A nanobody against a helical face of a Haloplanus rallus phosphohexomutase domain

An asparagine near the end of a helix is the most distinctive feature of this site, because several binder residues converge on it. The target is the alpha-D-phosphohexomutase C-terminal domain-containing protein from Haloplanus rallus, and the binder is a nanobody. Nothing here was tested in a laboratory: the structures came from a prediction model, and each effect was judged by how well that model rated the interface.

Target sequence: MWPAETLCPDGPLAACKLAELVATNGPLADLVAEIPTYPIRRQNIEVAAPEKATLIDRVASLVTERYDASSITTLDGVRIETETGWMLIRASGTQPLVRLTAEARTDDDVERLLAEAENLVATARSEE
Starting nanobody sequence: QVQLQESGGGLVQAGGSLRLSCAASERTRSIFAVGWFRQAPGREREFLAQIYWASGRAYYAESVKDRTTISRDNAKNTVYLEMNNLNADDTGIYFCAAALGSTTDSEEDYDYWGQGTQVTVSS

Co-folded model of the target and the binder:
């Protein structure tokens, strides 16, 4: 009846890991190095203001043809979850640009997701 | 249905250069990316370079990036591979391949393959 290893079975994993590490490890600097951080990056593509909404609609259409429906969200722009992370293609509310955002476990995977998102936008523009 | 045709292979002197072409016969709007691979005798096929069809962004294998350029001419539906400073280890069959889907993480993500073109580097 003493499951010390299951203090937070469904709670925030990071909080449970930090508590466990403090109990078993040394200085806080070493413990902070154990907390994972995931790179996230953004890229802008210049798009004339009146064309932004049409471009996002075209991107949404392309994405539904190429990705699993369960990986796609279209509430605010187009968000796609992949095996390596996620990417978001969204029109800026105030500026003449479309914003690409990607997050993944590694810098290389972020750059690949951004390149993929860039290609989706370029494809949507060339099919007009 | 995408058909790919490589050309430009043949015999090349060590220290020389090659320029390969990969012509896509039709349906280019369905292509997401084109890659180049090679297979040396007795070795597994290895990735060399990829180019995204619409954006033109290129990606290179670390082992060849210093001497390799991939490019495209969308008007001709053709992708090119240039490689300089060739040596005997560059001998093999060179393939182009097209990915229609969104991922290009591995060779299994490429849906259509050309027949390959032989490159032989002599001293």
């Amino acid at each position: 009846m003493w499951p010390a290893e299951t203090l937070c079975p469904d709670g925030p994993l990071a909080a449970c890991k930090l508590a466990e590490l403090v109990a078993t490890n040394g200085p806080l600097a070493d413990l902070v190095a154990e907390i994972p951080t995931y790179p996230i990056r953004r890229q802008n593509i210049e798009v004339a203001a009146p064309e932004k909404a049409t471009l996002i609609d075209r991107v949404a259409s392309l994405v539904t043809e190429r990705y699993d429906a369960s990986s796609i969200t279209t509430l605010d722009g187009v968000r796609i979850e992949t095996e390596t992370g996620w990417m978001l293609i969204r029109a800026s509310g105030t500026q003449p640009l479309v914003r690409l955002t990607a997050e993944a476990r590694t810098d290389d995977d972020v750059e690949r997701l951004l390149a993929e998102a860039e290609n989706l936008v370029a494809t949507a523009r060339s099919e007009e | 249905q995408v058909q790919l045709q490589e050309s430009g292979g043949g015999l090349v002197q060590a220290g020389g250069s090659l320029r390969l072409s990969c012509a896509a016969s039709e349906r280019t709007r369905s292509i997401f990316a084109v890659g180049w691979f090679r297979q040396a005798p007795g070795r597994e096929r290895e990735f060399l370079a990829q180019i995204y069809w619409a954006s033109g962004r290129a990606y290179y294998a670390e082992s060849v990036k210093d001497r390799t350029t991939i490019s495209r001419d969308n008007a001709k539906n053709t992708v090119y591979l240039e490689m300089n400073n060739l040596n005997a280890d560059d001998t093999g069959i060179y393939f182009c391949a097209a990915a229609l889907g969104s991922t290009t993480d591995s060779e299994e993500d490429y849906d259509y393959w050309g027949q390959g073109t032989q490159v032989t580097v002599s001293s």

Residues are numbered sequentially along each chain. The asparagine is the target's Asn119. In the starting model, the binder's Phe32 in CDR1 and Tyr52, Ala54 and Ser55 in CDR2 all met it. Nearby, the binder's Asp105 in CDR3 formed a salt bridge with the target's Arg112. Each design below was compared with the reference, meaning the best design so far.

The first design carried alanine in place of Tyr52 and methionine in place of Tyr59, both in CDR2. Tyr52 had rested on the target's Ala115 and Asn119, and Tyr59 on its Arg112. Together the mutations were predicted to weaken binding greatly. The model could not place the variant reliably, so its new contacts are unknown. Both mutations removed an aromatic ring, which probably cost contact surface.

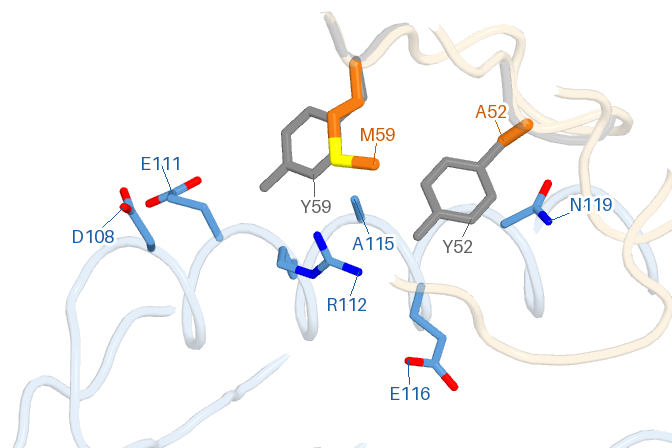
Alanine in place of Tyr52 and methionine in place of Tyr59, laid onto the earlier pose, with old side chains gray, new ones orange and target residues including Arg112, Ala115 and Asn119 blue. Throughout, dashed lines are the polar contacts of just the one model drawn; the text counts only contacts that most of the models share.

The next design placed methionine at Leu100 and aspartate at Ser102, in CDR3. Leu100 had only grazed the target's Arg66, while Ser102 had sat against its Tyr67. This pair, too, was predicted to weaken binding by a large margin, and no dependable pose emerged. Aspartate's charge may have suited the surface of Tyr67 less well than a small, neutral serine.

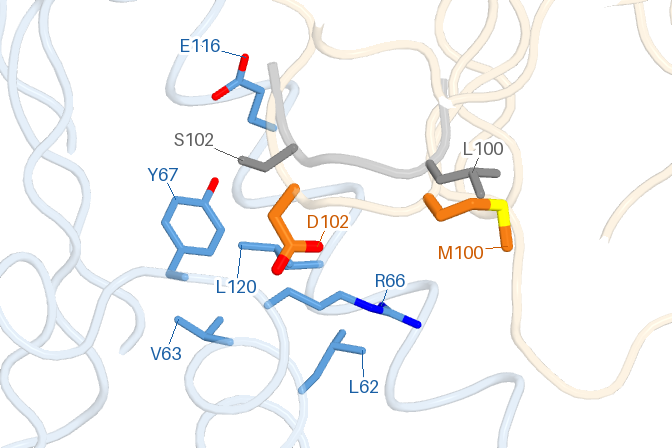
Methionine in place of Leu100 and aspartate in place of Ser102, near the target's Arg66, Tyr67 and Glu116.

Then came glutamate in place of Tyr52 and tyrosine in place of Trp53. Tyr52 touched the target's Ala115 and Asn119; Trp53 made only slight contact with Asn119. Binding was predicted to weaken greatly, again without a trustworthy placement. Glutamate replaced a broad ring with a charged chain, probably a poor match for Ala115.

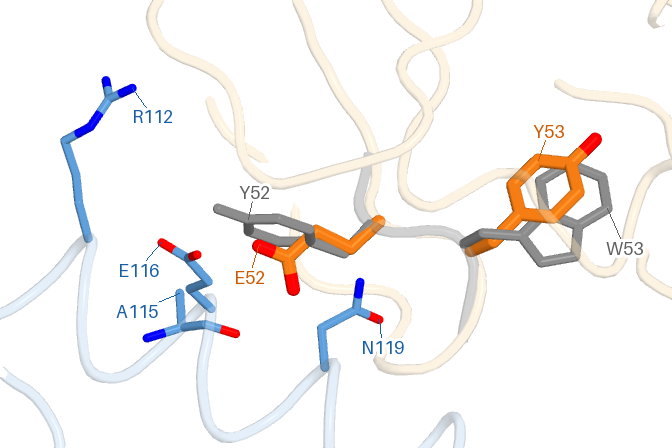
Glutamate in place of Tyr52 and tyrosine in place of Trp53, laid onto the earlier pose, with the target's Ala115, Glu116 and Asn119.

Another CDR2 design put alanine in place of Ser55 and serine in place of Arg57. Ser55 lay against the target's Glu118 and Asn119, with a backbone hydrogen bond to Asn119. Arg57 rested on Ala115 and formed a salt bridge with Glu118. The pair was predicted to strengthen binding, and both mutations were carried forward in a new reference. Ala55 kept every contact of Ser55, whereas Ser57 merely grazed Ala115 and Glu118. The contacts do not explain the gain, since a salt bridge was lost.

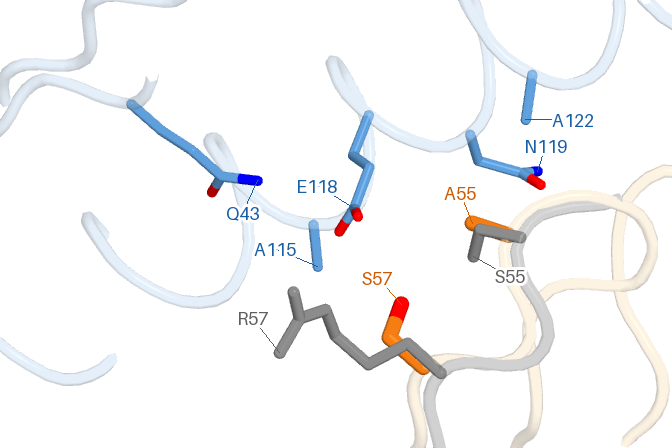
Alanine in place of Ser55 and serine in place of Arg57, near the target's Ala115, Glu118 and Asn119.

Arginine in place of Phe32 was next, joined by tryptophan in place of Tyr52. In the new reference, Phe32 touched the target's Arg66, Glu116, Asn119 and Leu120, with a backbone hydrogen bond to Asn119. Tyr52 met Ala115, Glu116 and Asn119. The design was predicted to weaken binding greatly, and its pose was unreliable. Arginine lacks the ring that Phe32 offered, and tryptophan may have been too large for its spot.

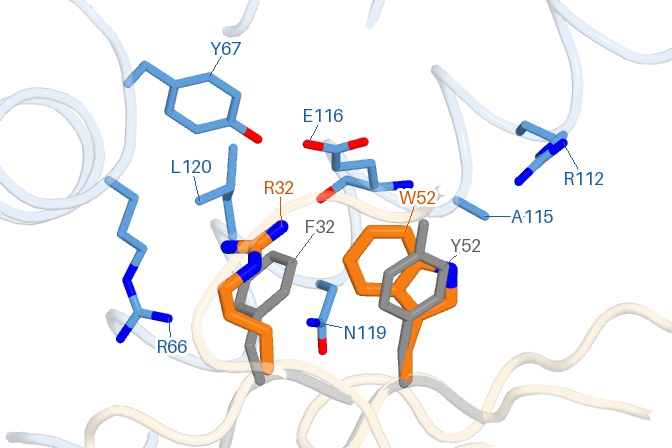
Arginine in place of Phe32 and tryptophan in place of Tyr52, laid onto the earlier pose, with the target's Arg66, Glu116, Asn119 and Leu120.

The same two positions were then given histidine for Phe32 and serine for Tyr52, with the same reference contacts at stake. A large weakening of binding was predicted, and the new contacts could not be resolved. Histidine keeps a ring, but a smaller and more polar one; serine has none. Either loss could have contributed.

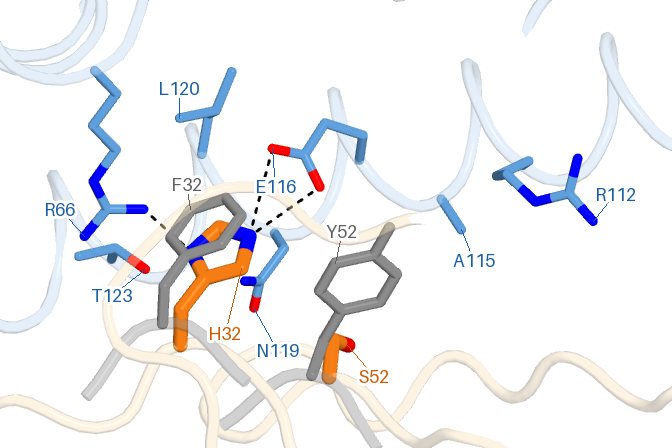
Histidine in place of Phe32 and serine in place of Tyr52, near the target's Glu116, Asn119 and Leu120.

Next, tyrosine took the place of Phe32 and tryptophan that of Ala54. Ala54 rested on the target's Ala122 and Thr123, with a backbone hydrogen bond to Asn119. The pair was predicted to weaken binding greatly, with no pose to rely on. Tryptophan is far bulkier than alanine, so crowding is a plausible cause.

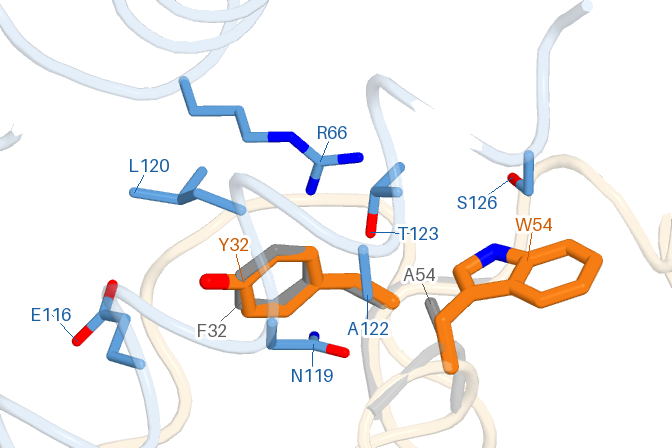
Tyrosine in place of Phe32 and tryptophan in place of Ala54, near the target's Asn119, Ala122 and Thr123.

Leucine in place of Phe32 was combined with isoleucine in place of Leu100, whose backbone hydrogen-bonded to the target's Arg66. Binding was predicted to weaken by a wide margin, and the model left the arrangement uncertain. Leucine is greasy like phenylalanine but not aromatic, which hints that the ring itself may matter.

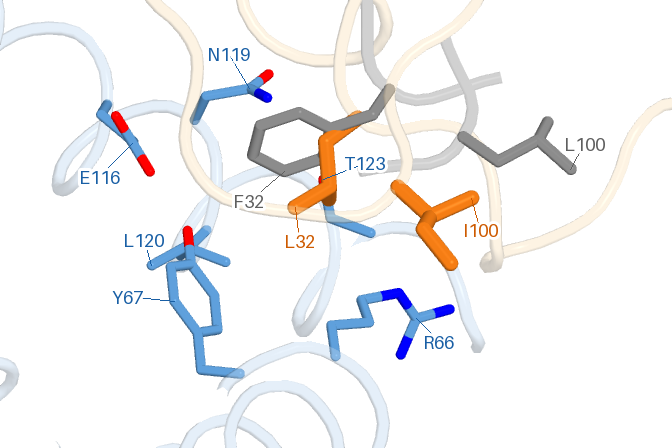
Leucine in place of Phe32 and isoleucine in place of Leu100, near the target's Arg66, Glu116 and Asn119.

Tyrosine in place of Phe32 returned, this time with glutamine in place of Tyr59, which rested on and hydrogen-bonded to the target's Arg112. The design was predicted to weaken binding, though less severely than most setbacks so far. Tyr32 kept the contacts of Phe32 and added hydrogen bonds to Glu116, to both side chain and backbone. Tyr52 gained a hydrogen bond to Glu116 while Ser102 lost its own. Gln59 still touched Arg112, but without the hydrogen bond. Extra polar contacts evidently did not guarantee a better prediction.

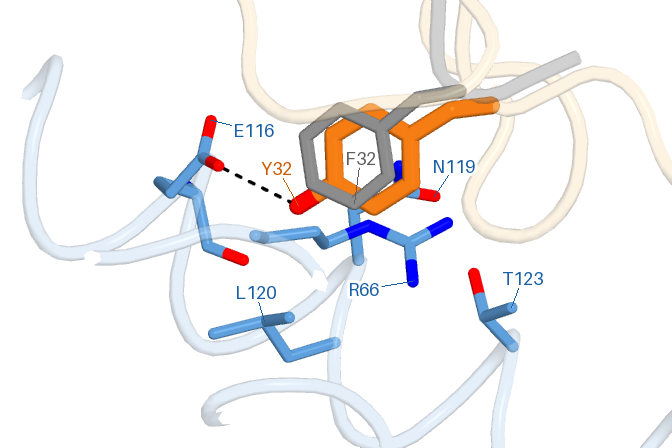
Tyrosine in place of Phe32, near the target's Arg66, Glu116, Asn119 and Leu120.

The following design had leucine in place of Ala54 and tyrosine in place of Ser102. Ala54 kept the contacts described above; Ser102 sat against the target's Tyr67 and hydrogen-bonded to Glu116. The pair was predicted to weaken binding greatly, with no reliable contacts to report. Both new side chains are larger than the old, so lack of room is a likely explanation.

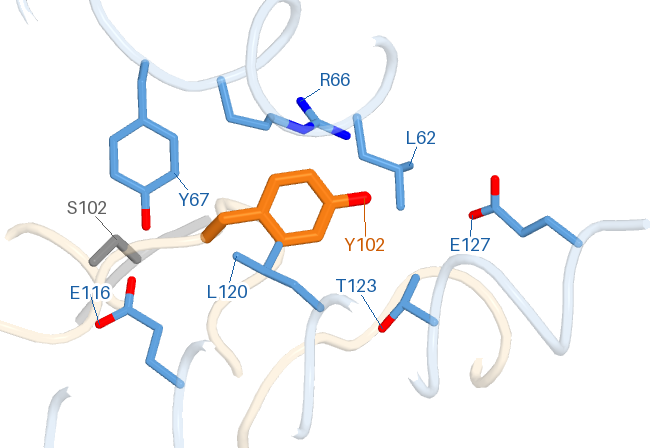
Tyrosine in place of Ser102, near the target's Arg66, Tyr67 and Glu116.

Alanine in place of Ser57 and valine in place of Leu100 came next. Ser57 only skimmed the target's Ala115 and Glu118, and Leu100 offered its backbone hydrogen bond to Arg66. Binding was predicted to stay about the same, so the reference was kept. Val100 preserved the backbone bond, and Ala57 still grazed Ala115. Tyr59 gained contact with Ala115 and a hydrogen bond to the backbone of Glu111. These were modest substitutions, consistent with a small effect.

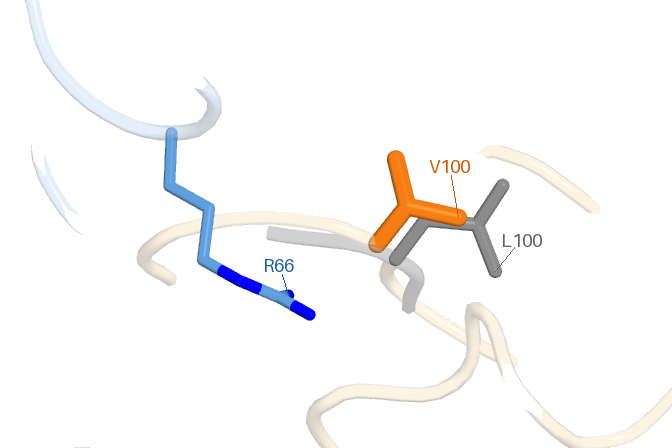
Valine in place of Leu100, near the target's Arg66.

Aspartate then replaced Tyr59, and serine replaced Leu100. Their respective partners were the target's Arg112 and Arg66. The design was predicted to weaken binding greatly, and its pose could not be trusted. Aspartate's charge is opposite to that of Arg112, yet this did not rescue the pair; losing the larger aromatic surface may have mattered more.

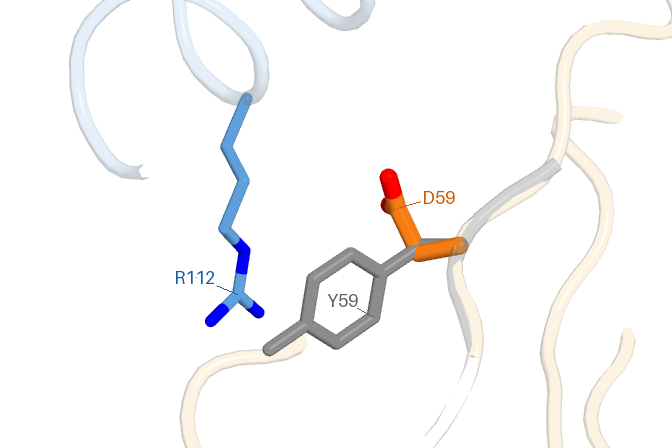
Aspartate in place of Tyr59, laid onto the earlier pose, with the target's Arg112.

Another design carried asparagine in place of Tyr52 and alanine in place of Trp53. Tyr52 covered the target's Ala115, Glu116 and Asn119, and Trp53 brushed Asn119. A large weakening of binding was predicted, with no settled pose. Two aromatic side chains had gone at once, probably shrinking the contact surface.

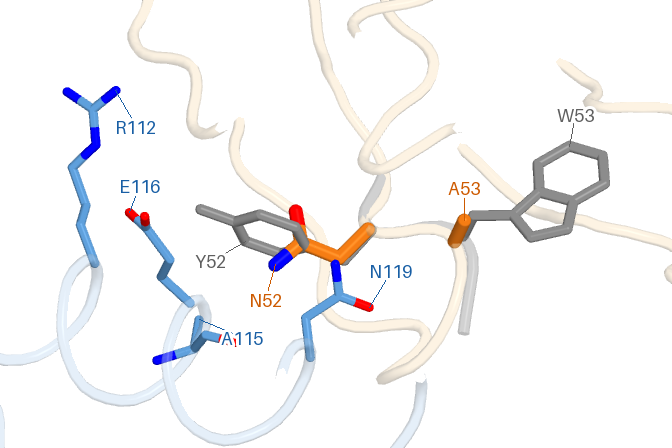
Asparagine in place of Tyr52 and alanine in place of Trp53, laid onto the earlier pose, with the target's Ala115, Glu116 and Asn119.

Proline in place of Ala55 was paired with arginine in place of Tyr59. Ala55 rested on the target's Glu118 and Asn119, with its backbone bond to Asn119, and Tyr59 engaged Arg112. The mutations were predicted to weaken binding greatly, and the interface was left unresolved. Arginine would have brought a second positive charge towards Arg112, so repulsion may have contributed.

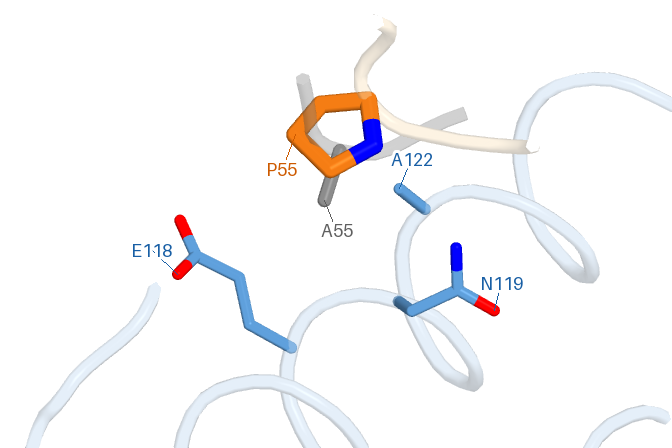
Proline in place of Ala55, near the target's Glu118, Asn119 and Ala122.

Tyrosine in place of Phe32 appeared once more, now beside phenylalanine in place of Asp105, the salt-bridge partner of the target's Arg112. The design was predicted to weaken binding greatly. Tyr32 again added hydrogen bonds to Glu116, but Phe105 only grazed Arg112, and Ser102 lost its contact with Tyr67. An uncharged phenylalanine cannot replace the salt bridge, which probably accounts for part of the fall.

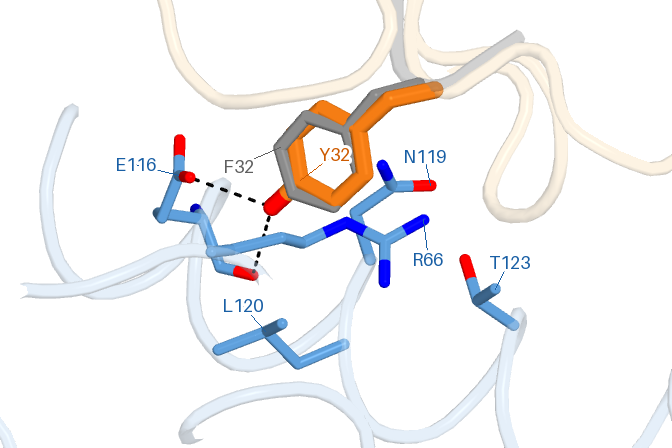
Tyrosine in place of Phe32, near the target's Arg66, Glu116, Asn119 and Leu120.

Further along CDR3, arginine took the place of Ser106 and proline that of Glu107. Neither old residue held a steady contact with the target. The pair was predicted to strengthen binding, and both mutations joined the reference. Arg106 formed a salt bridge with the target's Glu83, a natural match of opposite charges, while Pro107 made no steady contact. The new bridge is a likely contributor, although the proline's share is unknown.

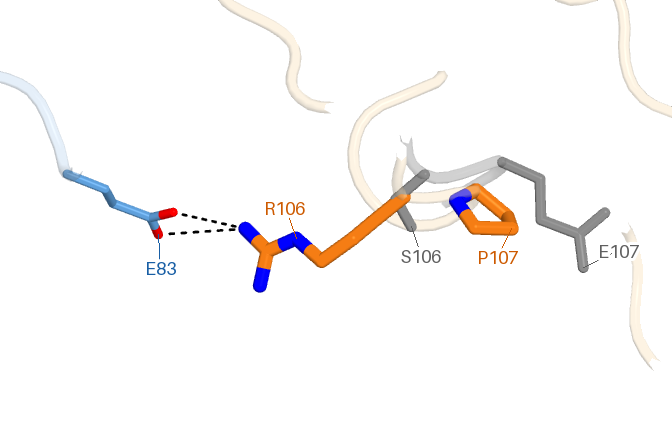
Arginine in place of Ser106 and proline in place of Glu107, near the target's Glu83.

Arginine in place of Ala54 was then tried with serine in place of Ala55. Ala54 rested on the target's Ala122 and Thr123, Ala55 on Glu118 and Asn119, and both made backbone hydrogen bonds to Asn119. Binding was predicted to weaken greatly, without a dependable pose. Ser55 had been accommodated in the starting model, so the long, charged arginine is the likelier problem, though the pair does not prove it.

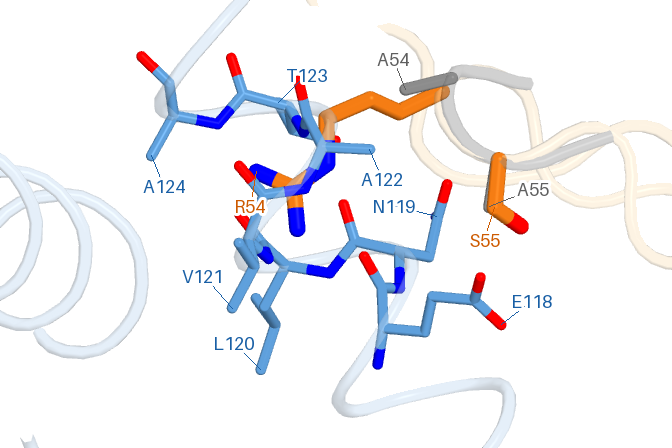
Arginine in place of Ala54 and serine in place of Ala55, laid onto the earlier pose, with the target's Glu118, Asn119, Ala122 and Thr123.

The best design overall was therefore the reference carrying Ala55, Ser57, Arg106 and Pro107. It was predicted to bind far more strongly than the starting nanobody, with a confidently modelled interface.

Best nanobody sequence: QVQLQESGGGLVQAGGSLRLSCAASERTRSIFAVGWFRQAPGREREFLAQIYWAAGSAYYAESVKDRTTISRDNAKNTVYLEMNNLNADDTGIYFCAAALGSTTDRPEDYDYWGQGTQVTVSS

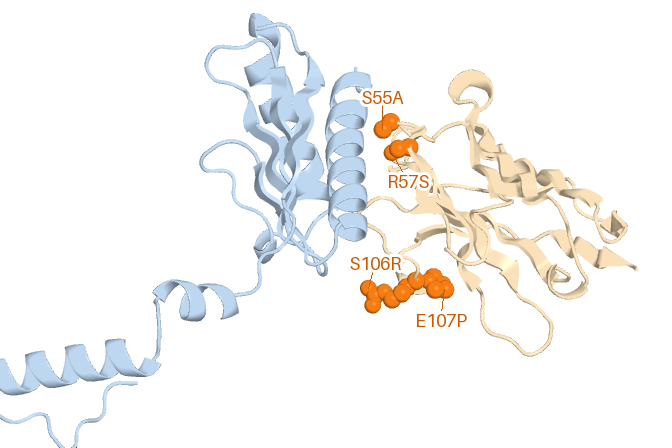
The whole final complex, target pale blue and binder pale orange, with the side chains that differ from the start shown as orange spheres.

What the predictions favor is a binder that keeps its aromatic side chains around Asn119 and Arg112. Phenylalanine at 32 and tyrosine at 52 and 59 outranked every alternative tried, even tyrosine at 32 with its added hydrogen bonds. All those alternatives came in pairs, so the cost of each alone is uncertain. Position 54 favored small alanine over leucine, tryptophan or arginine, with the same caveat. Position 55 accepted alanine, while its proline variant fell together with a change at 59. At 57, the salt bridge to Glu118 proved dispensable in the combinations tried.

In CDR3, position 100 seemed to tolerate valine, probably because its key contact came from the backbone. Small serine at 102 and acidic aspartate at 105, facing Arg112, were best kept, and a positive side chain at 106 could reach Glu83. The predictions advise against bulk at 54, loss of aromatic surface at 52 or 59, and loss of the negative charge at 105. They also caution that counting polar contacts alone is a poor guide to this site.